The target was a DUF3168 domain-containing protein from Alphaproteobacteria.

Target sequence: MESALIAELLAAPSVKAKVVKRINWVRRPQGEALPAIVLHVIDRTPDVHHGGASGVVQARVQVDCWAASYAAAKSLARAVETALTARAFSRGAVRFDVILSIAERDDSFEEAGKPVFRTSLDLMVHHAAAS

Starting nanobody, numbered sequentially rather than by an antibody scheme: EVQLVESGGGVVQPGGSLRLSCVASRIDFSKSIMAWYRQTPGNQRDWLATILSNGKLYYADSVKGRFTVSRDNAKNTVYLQMNSLRPEDTALYYCRDFTTNYWGQGTLVTVSS

Structure prediction before any mutation:
């Protein structure tokens, strides 16, 4: 799942134009330029049904869109939504049945005396192994 | 509390057609995202199709052009029209509500020569 999400985001021109390759899981590298994306898996739950497991997984993923301005953070969040949500697709060995955007929040921080902005998307990711 | 009930399964010859129904209760169906899956013994459930609340459709490559999903929000029902059925389409067919993560009990489709 994790590498497939990064690959799909990098395949989206509107995302790549903003972040180039600055997409990471868990932690933004020290000294990395903005804008950048950081993803977190918050929860992951497989299903079990009649006579065996369904083979499908539901994951909650937070996507943090970091930028030097509020407008740039929001613009990156819109590009991420367009790239990932409300569609089915496969990337590598992962089948994504649908990704739903369920919440959004904005924050600001200070880094070396300068404001930094973050728009966070909360995604429900329904996925399985590609057949 | 949420309940999804599939129906319309049965035995059909290769090349035949069936229409499956899934009636949902105790959900906000107008905002629901509904999907069809199928499963053979010993395997994971295979995604077939998704219909969004606005009617937008997505299909797995294996069924594209043969299967059609539709919804009737007035009847809280999602449909799967299956055409040009093949023996490999023999499976237990499930509907799923992605919003609540509930599944139905399934309806059996057998395509026999």
């Amino acid at each position: 799942m994790e590498s497939a999400l990064i690959a799909e985001l990098l395949a989206a021109p509107s995302v790549k134009a903003k972040v180039v390759k600055r997409i990471n899981w868990v932690r933004r590298p020290q000294g990395e330029a903005l804008p950048a994306i950081v993803l977190h898996v918050i929860d992951r739950t497989p299903d079990v049904h009649h006579g065996g497991a369904s083979g499908v997984v539901q994951a909650r993923v937070q996507v943090d869109c970091w930028a030097a301005s509020y407008a740039a953070a929001k613009s990156l969040a819109r590009a991420v939504e367009t790239a990932l949500t409300a569609r089915a697709f496969s990337r590598g060995a992962v089948r994504f049945d649908v990704i739903l955007s369920i919440a959004e929040r904005d924050d600001s921080f200070e880094e070396a005396g300068k404001p930094v902005f973050r728009t966070s998307l909360d995604l429900m990711v329904h996925h399985a192994a590609a057949s | 509390e949420v309940q999804l009930v599939e129906s319309g399964g049965g035995v059909v010859q290769p090349g035949g057609s069936l229409r499956l129904s899934c009636v949902a209760s105790r959900i906000d169906f107008s905002k629901s995202i509904m999907a069809w899956y199928r499963q053979t013994p010993g395997n994971q459930r295979d995604w077939l199709a998704t219909i969004l609340s606005n009617g937008k459709l997505y299909y797995a490559d294996s069924v594209k052009g043969r299967f059609t999903v539709s919804r009737d929000n007035a009847k809280n029902t999602v449909y799967l029209q299956m055409n040009s059925l093949r023996p490999e389409d023999t499976a237990l067919y499930y509907c799923r509500d992605f919003t609540t993560n509930y599944w139905g009990q399934g309806t059996l489709v057998t395509v026999s020569s």

All structures and binding outcomes reported here were computed, and none was measured.

In the first step, F98Y in the binder's CDR3 was predicted to impair engagement with the target. The phenylalanine had rested against target V98 and H126. Tyrosine adds only a hydroxyl, but the variant could not be placed reliably on the target, so the cause remained uncertain. The starting sequence stayed as the working design.

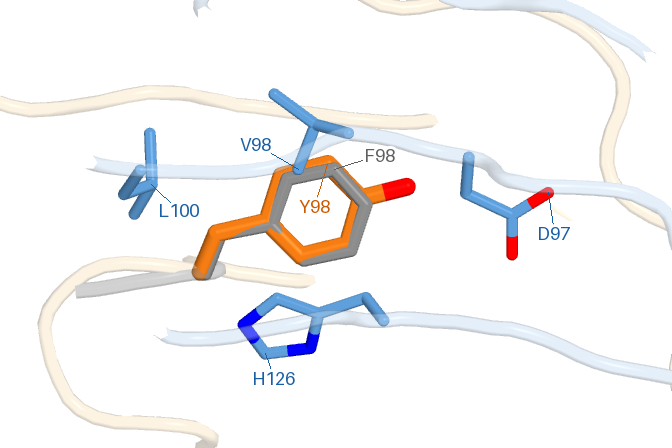
F98Y overlaid on the earlier pose near target D97, V98, L100 and H126, with the old side chain gray, the new one orange and target residues blue. Throughout, dashed lines are the polar contacts of just the one model drawn; the text goes by what most predictions agree on, which may be fewer bonds.

R96Y, also in CDR3, rendered the binder far less sticky toward the target in the model. The arginine had formed a salt bridge with target D47, which a neutral, bulky tyrosine cannot supply. That loss may have contributed, although no dependable pose emerged for the variant. R96 was retained.

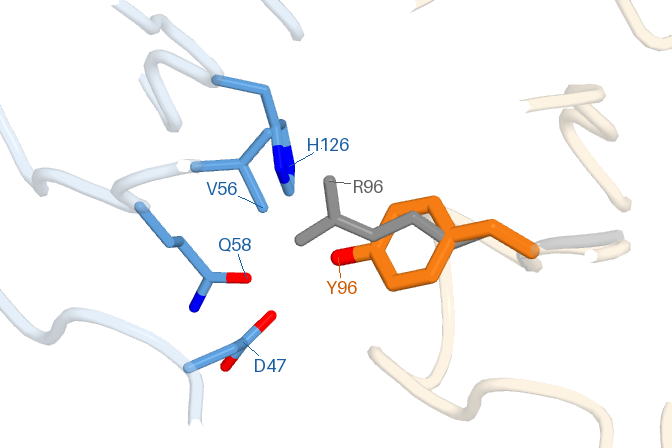
R96Y overlaid on the earlier pose near target D47, V56, Q58 and H126.

The CDR2 mutation Y58V boosted predicted affinity. The tyrosine had hydrogen-bonded to the backbone of target A86 and lain against A86 and R87, whereas valine kept only the R87 contact. Binder W103 also lost contact with target V56. These losses did not explain the gain, though a smaller side chain may have fitted more easily beside this target loop. Y58V entered the working design.

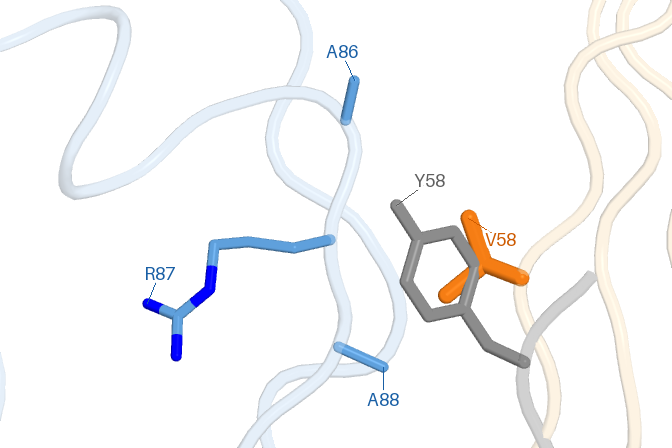
Y58V beside target A86, R87 and A88.

The next step evaluated Y102L in CDR3, and the resulting binder was predicted to be about as tight as the working design. Neither tyrosine nor leucine touched the target consistently, which suggested that the ring contributed little. The mutation was not kept.

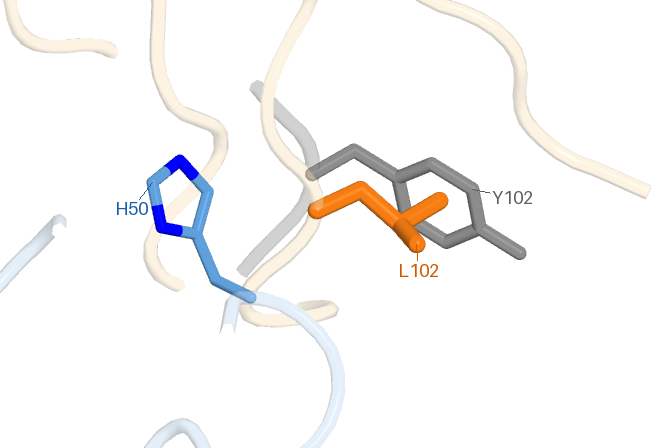
Y102L near target H50.

After Y102F, the modelled interface was plausibly as stable as before. Phenylalanine, lacking the hydroxyl, settled against target H49, where the tyrosine had made no lasting contact. The added contact brought no evident benefit, and Y102 remained.

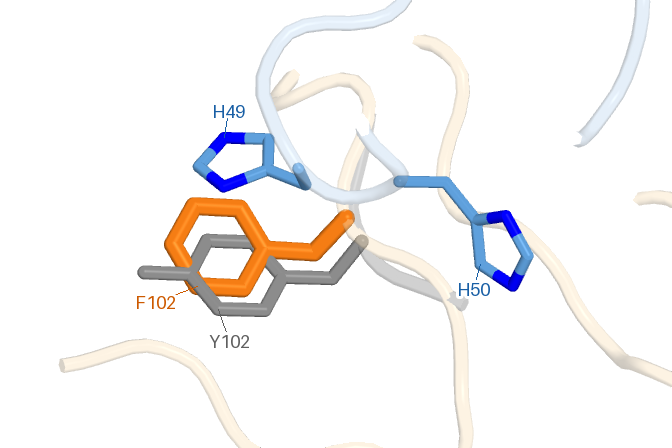
Y102F near target H49 and H50.

With R96S introduced, the computed affinity fell. In the working design, the arginine by now only grazed target D47, V56, Q58 and H126, and the short serine engaged none of them steadily. The binder shifted on the target, its framework W47 gaining contact with target V98 while its Y37 ceased to rest against target D97. The long, positive side chain may therefore have helped to position the binder even without a firm salt bridge. R96 was kept.

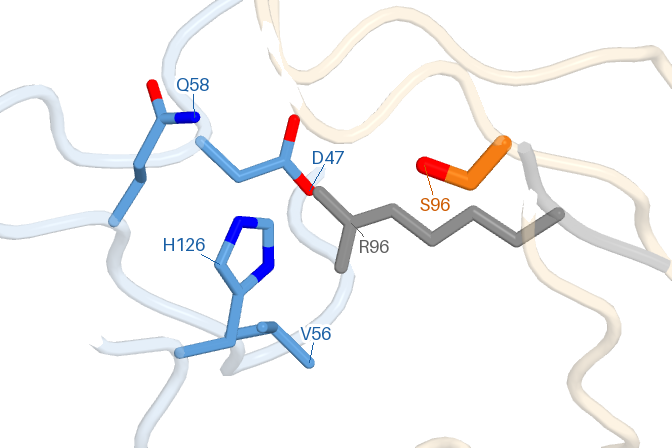
R96S among target D47, V56, Q58 and H126.

When the binder took on L52F in CDR2, its predicted engagement with the target was enhanced. Leucine had only brushed target A86 and L100, whereas phenylalanine lay against A86 and V98. The larger, flat ring probably covered this nonpolar patch more fully. L52F joined Y58V in the working design.

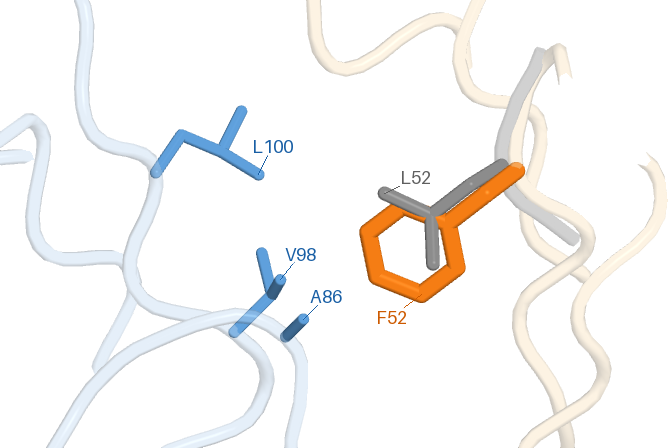
L52F beside target A86, V98 and L100.

N101S in CDR3 left the modelled binder no more or less sticky toward the target. The asparagine had leaned on target Q58, and serine hydrogen-bonded to that residue instead, while binder R96 gained a hydrogen bond to target H126. Either small polar side chain apparently suited the neighboring glutamine, and N101 stayed.

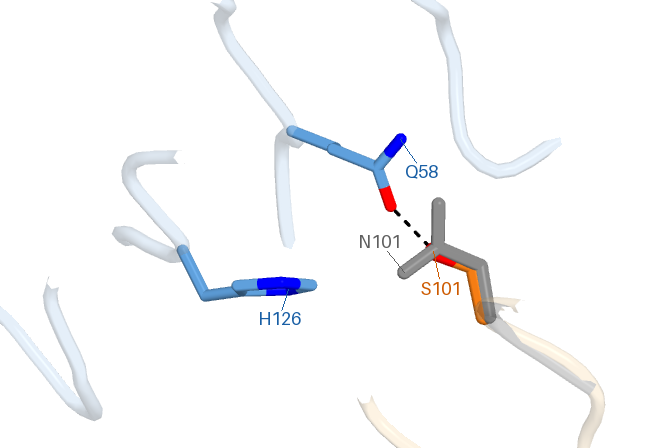
N101S near target Q58 and H126.

The F98Y mutation, now made alongside V58 and F52 in the binder, spared predicted affinity. Tyrosine preserved the ring's contacts with target V98 and H126 and also reached target L100. The contrast with the first step suggested that tolerance of the hydroxyl depended on the rest of the interface, although neither intervening mutation could be singled out. F98 was retained.

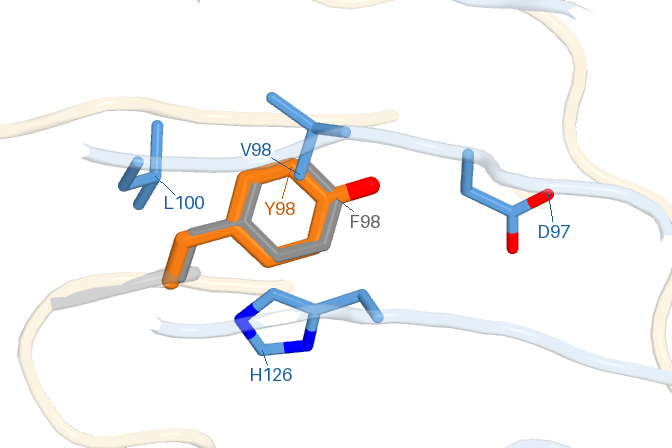
F98Y beside target D97, V98, L100 and H126.

Y102M was evaluated next and gave a binder expected to hold the target about as tightly as the working design. The tyrosine had by this stage come to lie against target H49, and the flexible methionine did not maintain that contact. The H49 contact thus appeared dispensable, and the working design was unchanged.

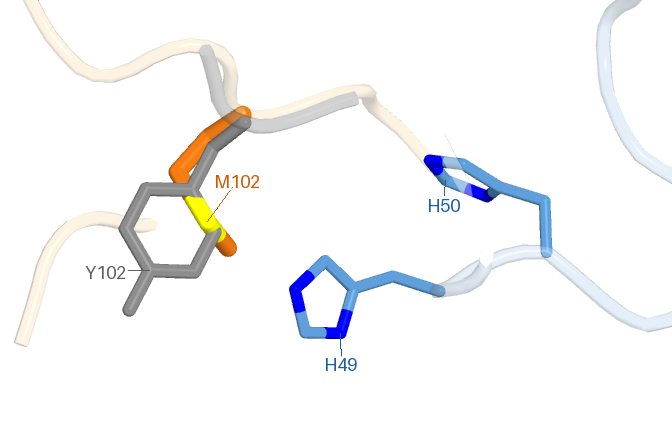
Y102M near target H49 and H50.

After V58T in CDR2, the computed interface was plausibly more stable. Valine had skimmed target A86 and A88, and threonine made similarly faint contact with A86 and R87, so the contacts offered no clear explanation. Threonine resembles valine in shape but replaces a methyl with a hydroxyl, which may have suited a partly exposed position near an arginine. T58 was carried forward.

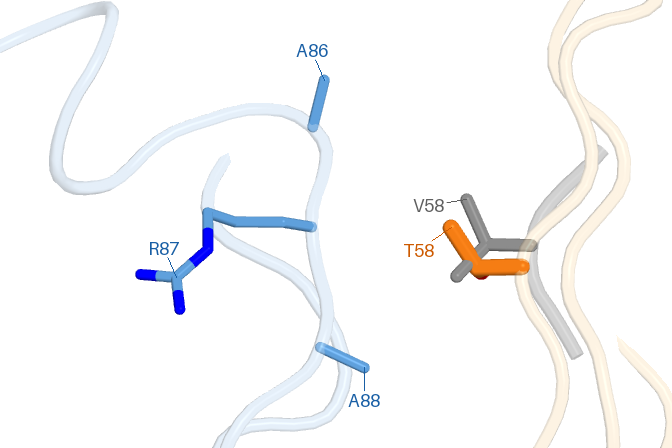
V58T beside target A86, R87 and A88.

With F52L introduced, restoring the original CDR2 residue, predicted affinity fell. The ring's close contact with target A86 and V98 gave way to glancing contact with A86 and L100. Elsewhere, binder W103 gained contact with target S54, and binder N101 no longer rested on target Q58. The reversal supported the view that this patch favored the larger ring, and F52 stayed.

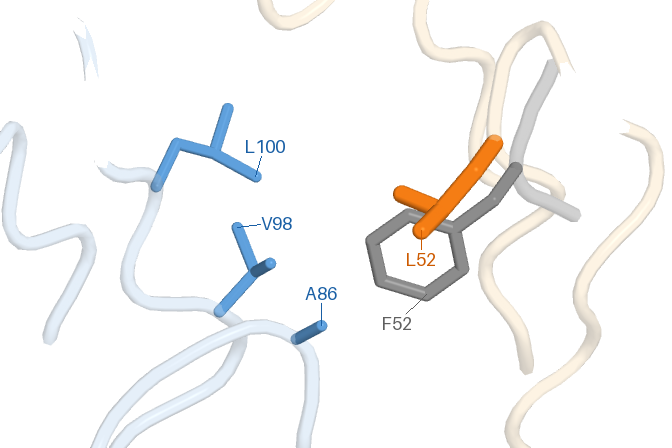
F52L beside target A86, V98 and L100.

When the binder took on N101T, its modelled engagement was preserved. Asparagine had both touched and hydrogen-bonded to target Q58, whereas threonine made only marginal contact with target D47, H49, Q58 and H126. As with serine, a small polar replacement was tolerated, and the hydrogen bond seemed inessential. The mutation was not adopted.

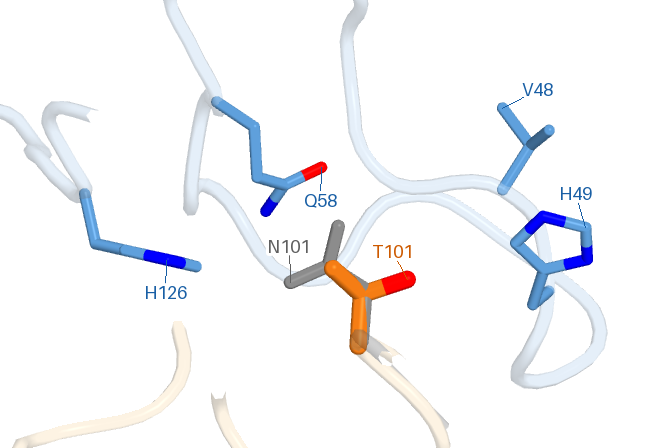
N101T near target V48, H49, Q58 and H126.

F98S rendered the binder far less sticky toward the target in the prediction. The ring's contacts with target V98 and H126 disappeared, leaving a hydrogen bond from the binder's backbone to H126. That bond evidently could not make up for the nonpolar surface lost with the ring. F98 was kept.

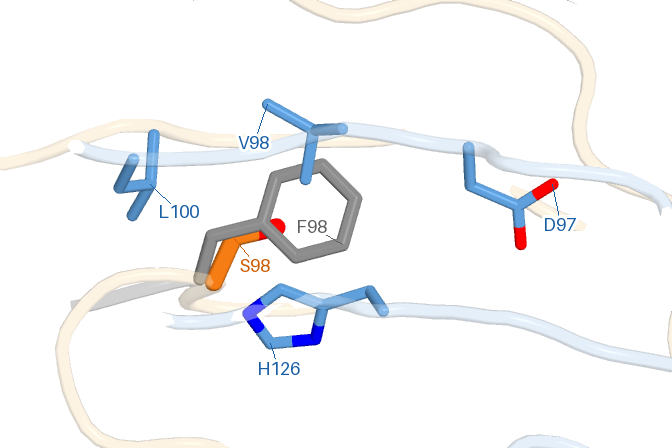
F98S beside target D97, V98, L100 and H126.

The F52V mutation severely compromised predicted affinity. Where phenylalanine had covered target A86 and V98, valine made no sustained contact. Binder K56 also lost its hydrogen bond to the backbone of target A86, and binder N101 lost its packing against target Q58. The order of phenylalanine, then leucine, then valine suggested that hydrophobicity alone was insufficient and that the side chain needed reach. F52 remained.

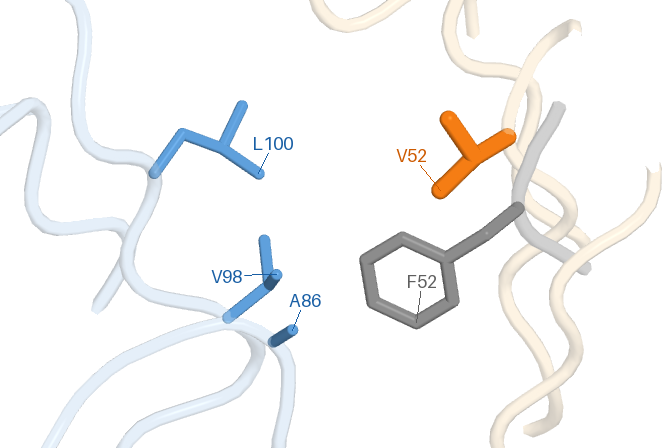
F52V beside target A86, V98 and L100.

F98W was then evaluated, and the resulting binder was predicted to be far looser than the working design. Tryptophan retained the contacts with target V98 and H126 and added one with target D97, so lost contacts did not account for the result. The larger indole may have crowded the site or pressed unfavorably on the aspartate. The mutation was discarded.

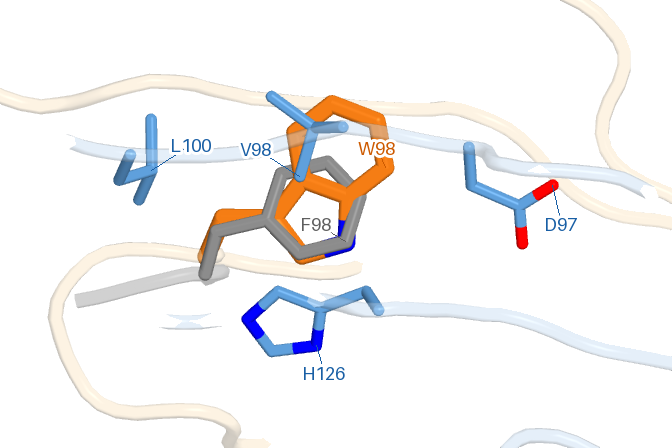
F98W beside target D97, V98, L100 and H126.

The best design overall carried L52F and Y58T, the latter reached by way of valine. It was predicted to bind far better than the starting nanobody, with a confidently modelled interface.

Final sequence: EVQLVESGGGVVQPGGSLRLSCVASRIDFSKSIMAWYRQTPGNQRDWLATIFSNGKLTYADSVKGRFTVSRDNAKNTVYLQMNSLRPEDTALYYCRDFTTNYWGQGTLVTVSS

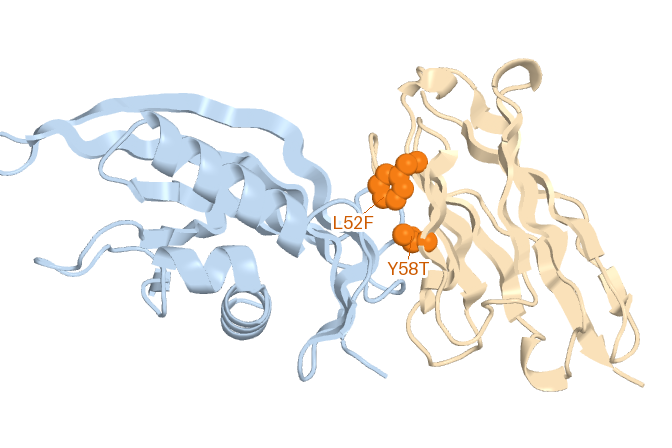
The final complex, with the target in pale blue, the binder in pale orange and the side chains that differ from the start as orange spheres.

Taken together, the predictions favored phenylalanine at binder positions 52 and 98, both resting on target strand residue V98, with F52 also covering target A86 and F98 meeting target H126. Smaller side chains were disfavored at both positions. At 98, tryptophan was strongly disfavored too, and tyrosine was at best neutral. Binder position 96 favored arginine near target D47 over serine or tyrosine. Binder position 58, beside the target's A86–A88 loop, favored a small branched residue over tyrosine, with polar threonine ahead of valine. Binder position 101 accepted small polar residues and 102 accepted several hydrophobic ones, without gain.

The binder's framework supplied much of the remaining modelled interface: Y37 and W47 met target D97, R45 paired backbones with target S54, D46 formed a salt bridge with target R95, and W103 hydrogen-bonded to target D47. These positions were not varied, so their preferences remained untested. Among those that were, the predictions favored matching side-chain size to the site over simply adding contacts, and argued most strongly against removing either phenylalanine ring, enlarging the one at 98 to an indole, or replacing R96.